# Recognition of a bacterial DUF86 domain-containing protein by a minibinder

The target is a bacterial DUF86 domain-containing protein: MDTVILAEKLESLRRCIKRIEQKKPDNVDQLKQDIDLQDILVLNLTRAVQLSVDIGSHIVSHTDHAAPQTMGRVFTLLQEIGAISASTCHRLIKAVGFRNVAIHQYEVINWAIVYAVCERSIQDFRQFALEISRYAGL

The starting design is a minibinder of 82 residues: EELSEEELEILLALLKILRKMVDNGDYDFPSVLFVLELFSDYYPDLAEEFLEEFKEAEERGDEEGMVRVLKRFIERFEEEFQ

Predicted starting complex, target first:
Amino acid sequence: MDTVILAEKLESLRRCIKRIEQKKPDNVDQLKQDIDLQDILVLNLTRAVQLSVDIGSHIVSHTDHAAPQTMGRVFTLLQEIGAISASTCHRLIKAVGFRNVAIHQYEVINWAIVYAVCERSIQDFRQFALEISRYAGL
Amino acid sequence: EELSEEELEILLALLKILRKMVDNGDYDFPSVLFVLELFSDYYPDLAEEFLEEFKEAEERGDEEGMVRVLKRFIERFEEEFQ
Repeated sequence: MDTVILAEKLESLRRCIKRIEQKKPDNVDQLKQDIDLQDILVLNLTRAVQLSVDIGSHIVSHTDHAAPQTMGRVFTLLQEIGAISASTCHRLIKAVGFRNVAIHQYEVINWAIVYAVCERSIQDFRQFALEISRYAGL
Repeated sequence: EELSEEELEILLALLKILRKMVDNGDYDFPSVLFVLELFSDYYPDLAEEFLEEFKEAEERGDEEGMVRVLKRFIERFEEEFQ
């Protein structure tokens, strides 16, 4: 695996996490009333998921495993090779689910759901980044 | 057990996501996992057993079983909140 590429992707992920943390509203009503905030949070949450998948795909491509067919399979393979814990795997697969809802079913998106995801996901992505950094010797 | 109006609104929005998948026959299992986990945070008494059944089917690779759990969940939720 190319550790320079991996470090750059991890830094991009950390910037997304920081942006989410900086912009997280104090309550659901603030989020509902601010279109720019809505756009910033959804963009960075979905980008964080995509970056996590990209990081995992880079690592898995340097193994004997077949290329994963789904985003969720990426995290399952990372767990199998010992790159991430079972709990981190589960939480990132759940984050893929949110991203898929946000992109493909936006007409039913509820800002209370986005708000709840903001509160929970920051730590999930940080833990993922930590476990990957440790695995890669970064 | 008693849900605030806001909590009920969230759970109903989650149900719409699941119902759309069933109606279309177009299942995204990570999305189902996301929705069931979030549902269980707000209403564990209803959702937790279905979440466990869903995860067990997933571990077996039993996609038909996963769909059956999802459909039973939707029916049970509709009975509960009529």

The site is mostly helical. Target residues Ile93, Gly97, Phe98, Val101, Ile113 and Val117 form a nonpolar surface, bordered by polar groups that include Lys94, Asn100, Glu107 and Arg120. The binder's first helix presents Ile10, Leu14, Ile17 and Lys20 to the site, and a loop brings Asp28 to target Asn100. Its second helix lays Phe34 over target Gly97 and pairs Asp41 with target Arg120.

All structures and outcomes here reflect a computed view of the interface, not a laboratory measurement. Each candidate is made from, and compared with, the baseline, meaning the best design so far.

## Glu37 to Ser

Changing Glu37 to Ser in the second helix is predicted to strengthen binding greatly. Both side chains rest against target Lys94, and the glutamate forms no salt bridge there. Serine may spare the cost of confining a long, charged group, although no new contact accounts for the gain. This candidate becomes the baseline.

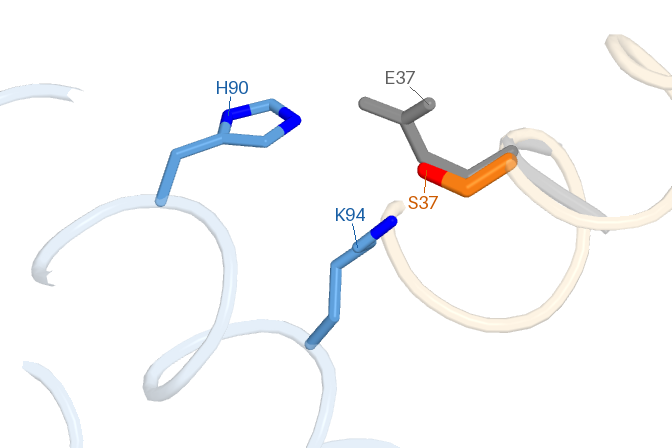
Binder Glu37 (gray) to Ser (orange), with target His90 and Lys94 in blue. These views use one predicted model apiece and draw its polar contacts as dashes; the text counts only contacts that most of the models share.

## Pro30 to Glu

Pro30 to Glu, early in the second helix, is predicted to strengthen binding. Proline lies against target Ile93 and Val96. Glutamate keeps the Val96 contact and reaches target Thr70 and the backbone of Gly72, hydrogen bonding to both. These polar partners probably suit its carboxylate, and the change is carried forward.

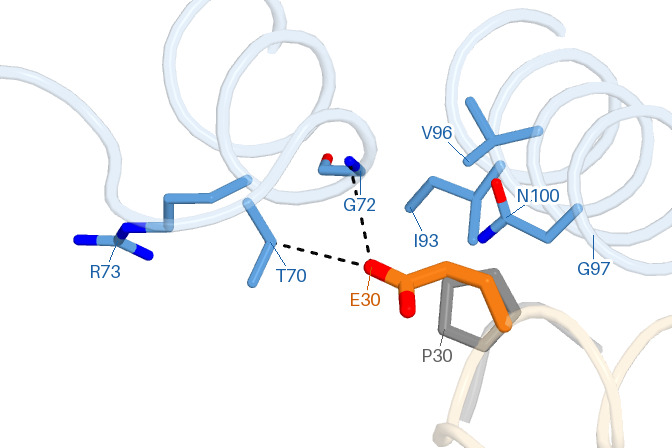
Pro30 to Glu, with target Thr70, Gly72, Ile93 and Val96.

## Lys20 to Ser

Lys20 to Ser, in the first helix, leaves predicted binding about the same. In the baseline, lysine only grazes target Gln105 and Val108. Serine hydrogen bonds to Gln105, but that may merely replace a bond to water. The baseline stands.

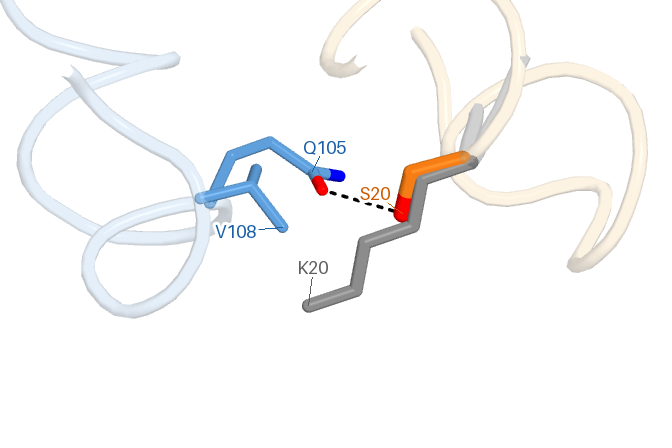
Lys20 to Ser, beside target Gln105 and Val108.

## Ser37 to Trp

Changing Ser37 to Trp is predicted to weaken binding. Serine meets only target Lys94, whereas the indole also spreads over target His90 and Ile93. Since serine fares better than both glutamate and tryptophan, the position seems to favor a small residue over wider contact. Serine stays.

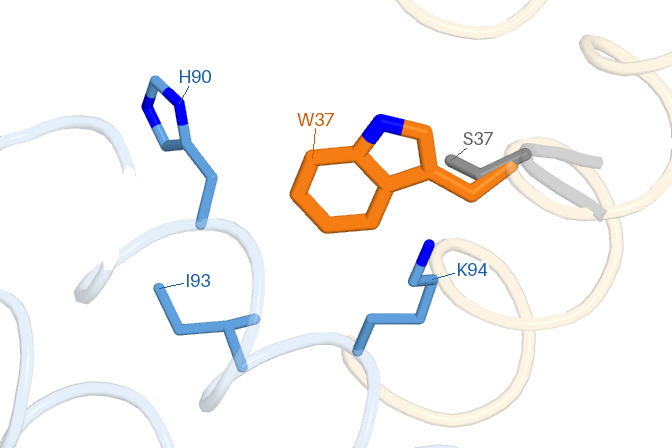
Ser37 to Trp, with target His90, Ile93 and Lys94.

## Leu33 to Asp

In the second helix, Leu33 to Asp is predicted to weaken binding. Nonpolar contact with target Ile93 gives way to a salt bridge with target Lys94. The ion pair may not repay the cost of stripping water from aspartate, which is also a poor helix former. The change is dropped.

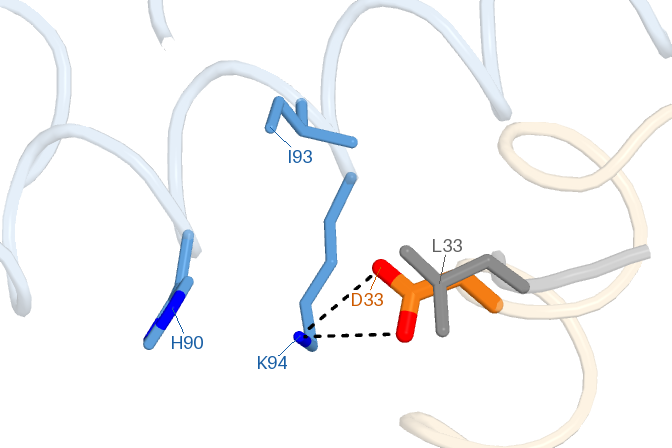
Leu33 to Asp, near target His90, Ile93 and Lys94.

## Tyr42 to Phe

Tyr42 to Phe, farther along the second helix, is predicted to weaken binding. Tyrosine hydrogen bonds to target Arg120, while phenylalanine, lacking the hydroxyl, finds no lasting contact. The hydroxyl therefore appears to be the useful part, and tyrosine is retained.

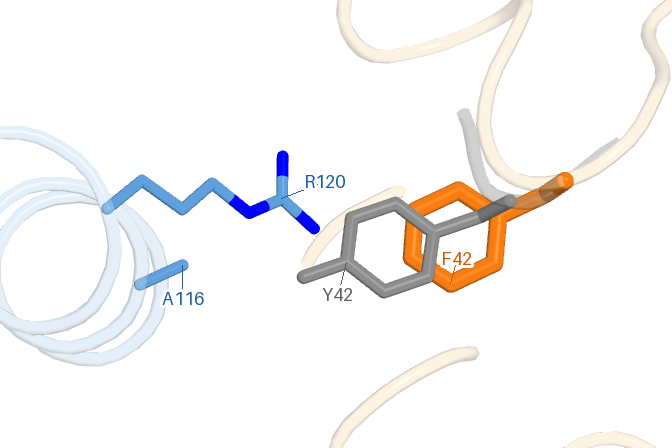
Tyr42 to Phe, with target Ala116 and Arg120.

## Ser31 to Trp

Ser31 to Trp is predicted to weaken binding sharply. From the second helix, serine lightly brushes target Gly97, Asn100 and Val101. With tryptophan, the binder cannot be placed reliably, so a clash in this narrow space is plausible but unseen. The baseline keeps serine.

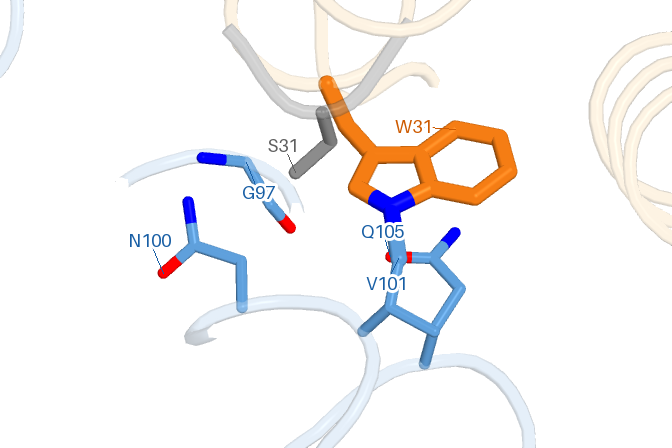
Ser31 to Trp, with target Gly97, Asn100, Val101 and Gln105.

## Phe34 to His

Changing Phe34 to His is predicted to weaken binding severely. Phenylalanine covers target Gly97, Phe98, Ile113 and Val117, whereas the histidine candidate has no dependable bound arrangement. A smaller, more polar ring presumably matches this hydrophobic patch poorly, and the candidate is set aside.

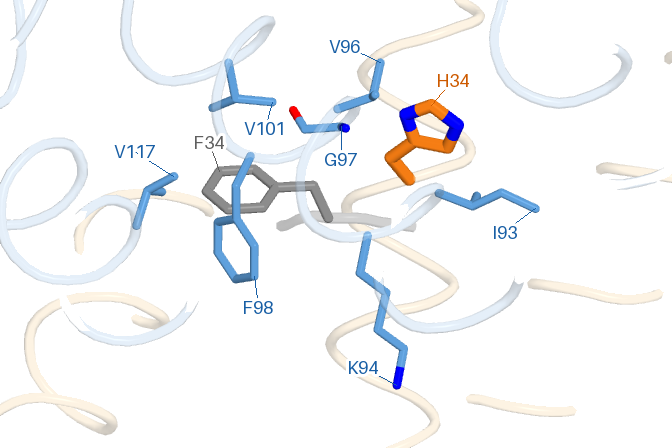
Phe34 to His, among target Gly97, Phe98, Val101 and Val117.

## Leu33 to Ile

Leu33 to Ile is predicted to strengthen binding. Leucine sits against target Ile93, while isoleucine only skims it and neighboring Lys94, so local contacts do not explain the gain. Elsewhere, binder Glu9 meets target Asn110 and binder Lys20 forms a salt bridge with target Glu107. That bridge also appears with Asp33, so staying nonpolar may matter as well. This candidate becomes the baseline.

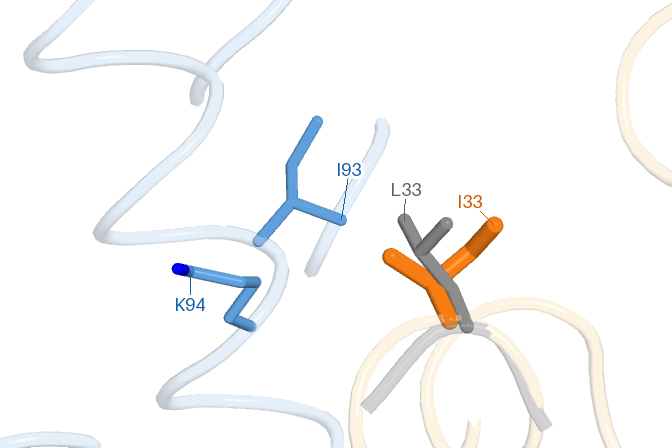
Leu33 to Ile, beside target Ile93 and Lys94.

## Met21 to Arg

Met21 to Arg, in the first helix, is predicted to weaken binding greatly. Methionine rests against target Gln105, but arginine makes only glancing contact with it and His104. Binder Glu9 also loses contacts, including its salt bridge to target Lys32, suggesting a disturbance along the helix. Methionine stays.

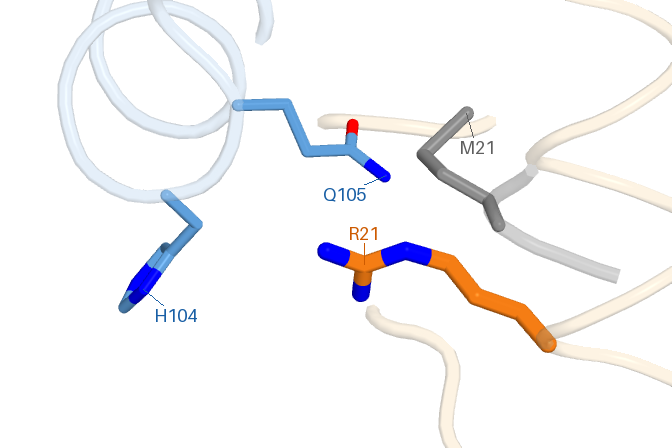
Met21 to Arg, with target His104 and Gln105.

## Ser31 to Ala

Changing Ser31 to Ala is predicted to weaken binding by a wide margin. Alanine still brushes target Gly97 and Val101 but no longer Asn100, and binder Glu9 loses its hold on target Asn110 and Ala112. Small size is evidently not enough. The hydroxyl may matter, though serine's faint contacts do not show how. The change is discarded.

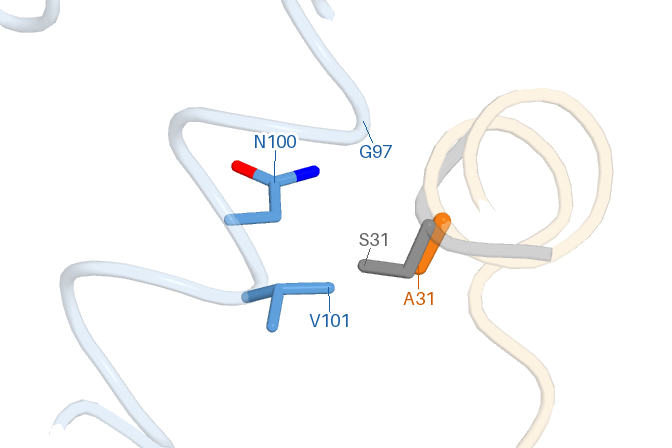
Ser31 to Ala, with target Gly97, Asn100 and Val101.

## Leu14 to Tyr

In the first helix, Leu14 to Tyr is predicted to weaken binding sharply. Either residue contacts target Ile113, which binder Ile10 and Leu38 now also reach, but binder Glu9 parts from target Lys32 and Asn110. The larger ring may reseat the helix at the expense of those polar contacts. Leucine is retained.

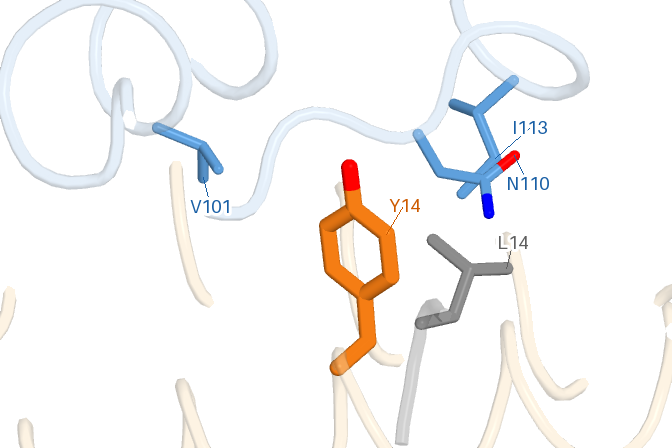
Leu14 to Tyr, near target Val101, Asn110 and Ile113.

## Asn24 to Gln

Asn24 to Gln makes little difference to predicted binding. Asparagine, late in the first helix, has no stable partner, and the longer glutamine just reaches target Gln105, apparently too lightly to matter. The baseline is unchanged.

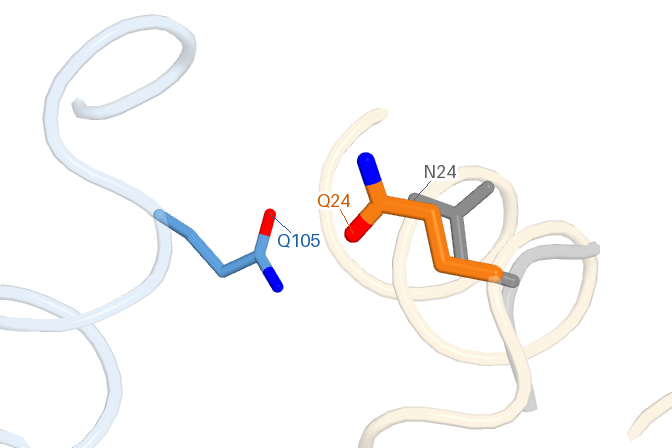
Asn24 to Gln, with target Gln105.

## Glu5 to Arg

With Glu5 to Arg, predicted binding is essentially unaltered. Neither side chain engages the target from this early position in the first helix, which probably explains why reversing the charge is tolerated. The change is not kept.

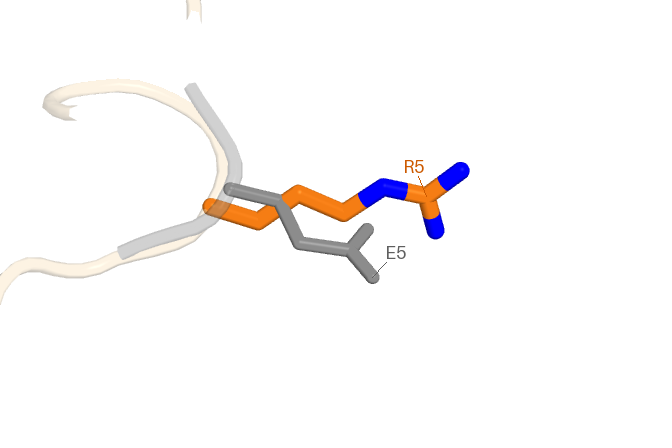
Glu5 to Arg, with no target residue near enough to draw.

## Ile17 to Phe

Ile17 to Phe, in the first helix, is predicted to weaken binding greatly. Isoleucine lies against target Val101 and Val108, and phenylalanine trades Val108 for Gln105. Binder Ile10 and Leu38 gain contacts while binder Glu9 leaves target Lys32 and Asn110. As at position 14, aromatic bulk may displace the helix. Isoleucine stays.

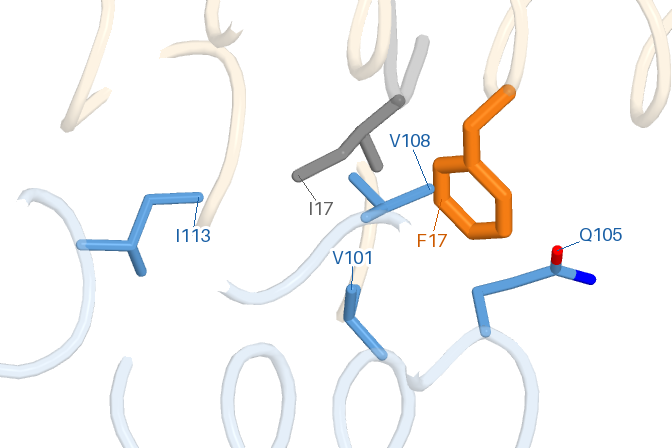
Ile17 to Phe, with target Val101, Gln105, Val108 and Ile113.

## Asp28 to Glu

The loop change Asp28 to Glu is predicted to weaken binding. The hydrogen bond to target Asn100 survives, but the close fit against it does not. Binder Lys16 and Ile17 also lose target Val108, and binder Lys20 loses its salt bridge to target Glu107. With charge conserved, the added length is the likely cause, and the baseline stands.

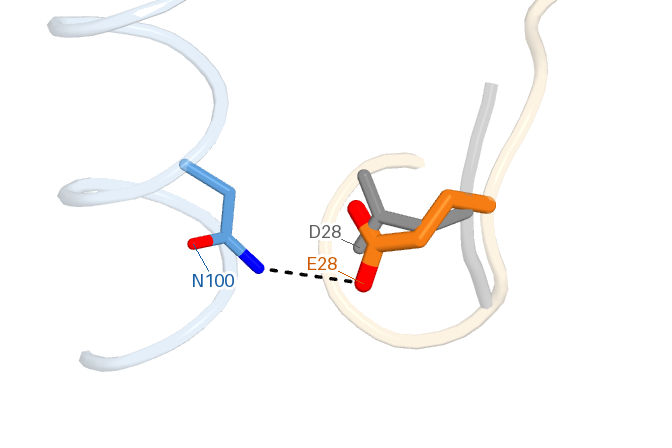
Asp28 to Glu, beside target Asn100.

## Glu6 to Leu

Glu6 to Leu, in the first helix, leaves predicted binding roughly level. Glutamate grazes target Val28 and Tyr115, whereas leucine settles against both and Ala112. Losses elsewhere, including those of binder Lys16 and Ile17 with target Val108, may cancel the benefit. The change is not carried forward.

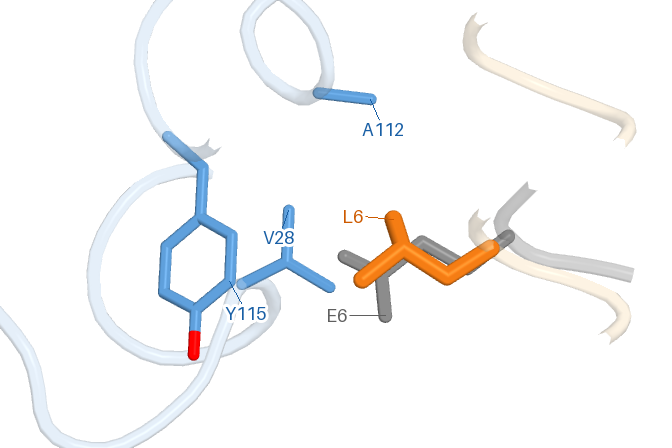
Glu6 to Leu, with target Val28, Ala112 and Tyr115.

## Glu9 to Leu

Changing Glu9 to Leu is predicted to weaken binding severely. From the first helix, glutamate forms a salt bridge with target Lys32, hydrogen bonds to Asn110 and lies against Ala112. Leucine can make neither polar interaction and meets target Trp111 instead, apparently a poor exchange. Glutamate is retained.

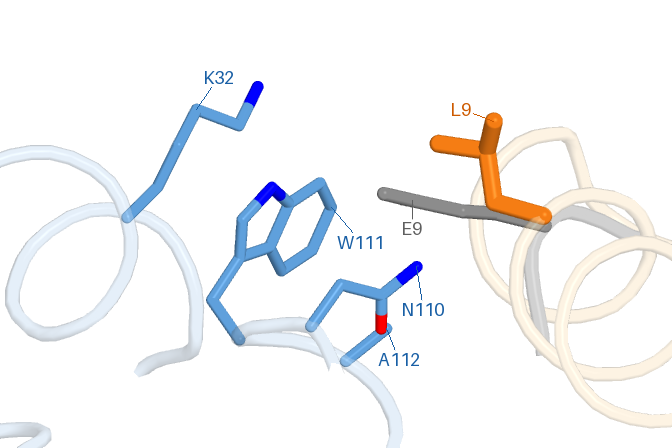
Glu9 to Leu, with target Lys32, Asn110, Trp111 and Ala112.

## Glu37 to Ser, Pro30 to Glu and Leu33 to Ile together

The best design carries these three changes, all in the second helix, and is predicted to bind far more strongly than the starting design, with a confidently modelled interface.

Its sequence is: EELSEEELEILLALLKILRKMVDNGDYDFESVIFVLSLFSDYYPDLAEEFLEEFKEAEERGDEEGMVRVLKRFIERFEEEFQ

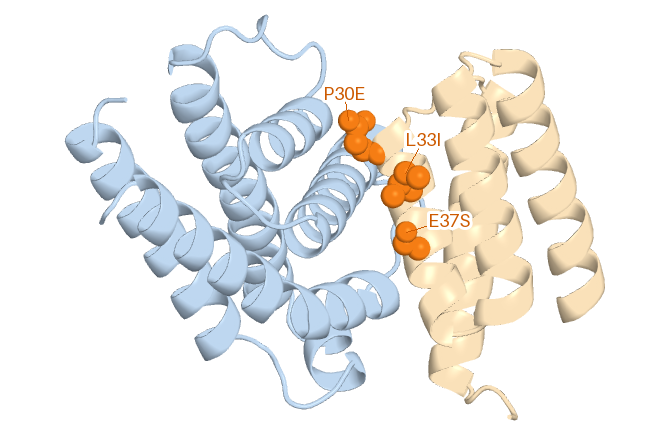
The final complex, with the target in pale blue, the binder in pale orange and the changed side chains as orange spheres.

## What the target favors

The predictions favor a closely fitted hydrophobic center. Binder Phe34 covers the target surface around Gly97, and aliphatic Leu14 and Ile17 meet target Ile113, Val101 and Val108. Methionine is preferred at binder position 21, isoleucine at 33, and serine at both 31 and 37.

Around this center, they favor polar side chains with specific partners on the target: Glu9 with Lys32 and Asn110, Asp28 with Asn100, Glu30 with Thr70 and Gly72, and Tyr42 with Arg120. Binder Asp41 also pairs with target Arg120, though its contribution is untested.

They disfavor aromatic bulk at binder positions 14, 17, 31 and 37, charge at 21 and 33, a polar ring at 34, a longer acid at 28, and removal of the polar groups at 9, 31 and 42. The changes tried at 5, 6, 20 and 24 matter little, and added contact alone is a poor guide to predicted affinity.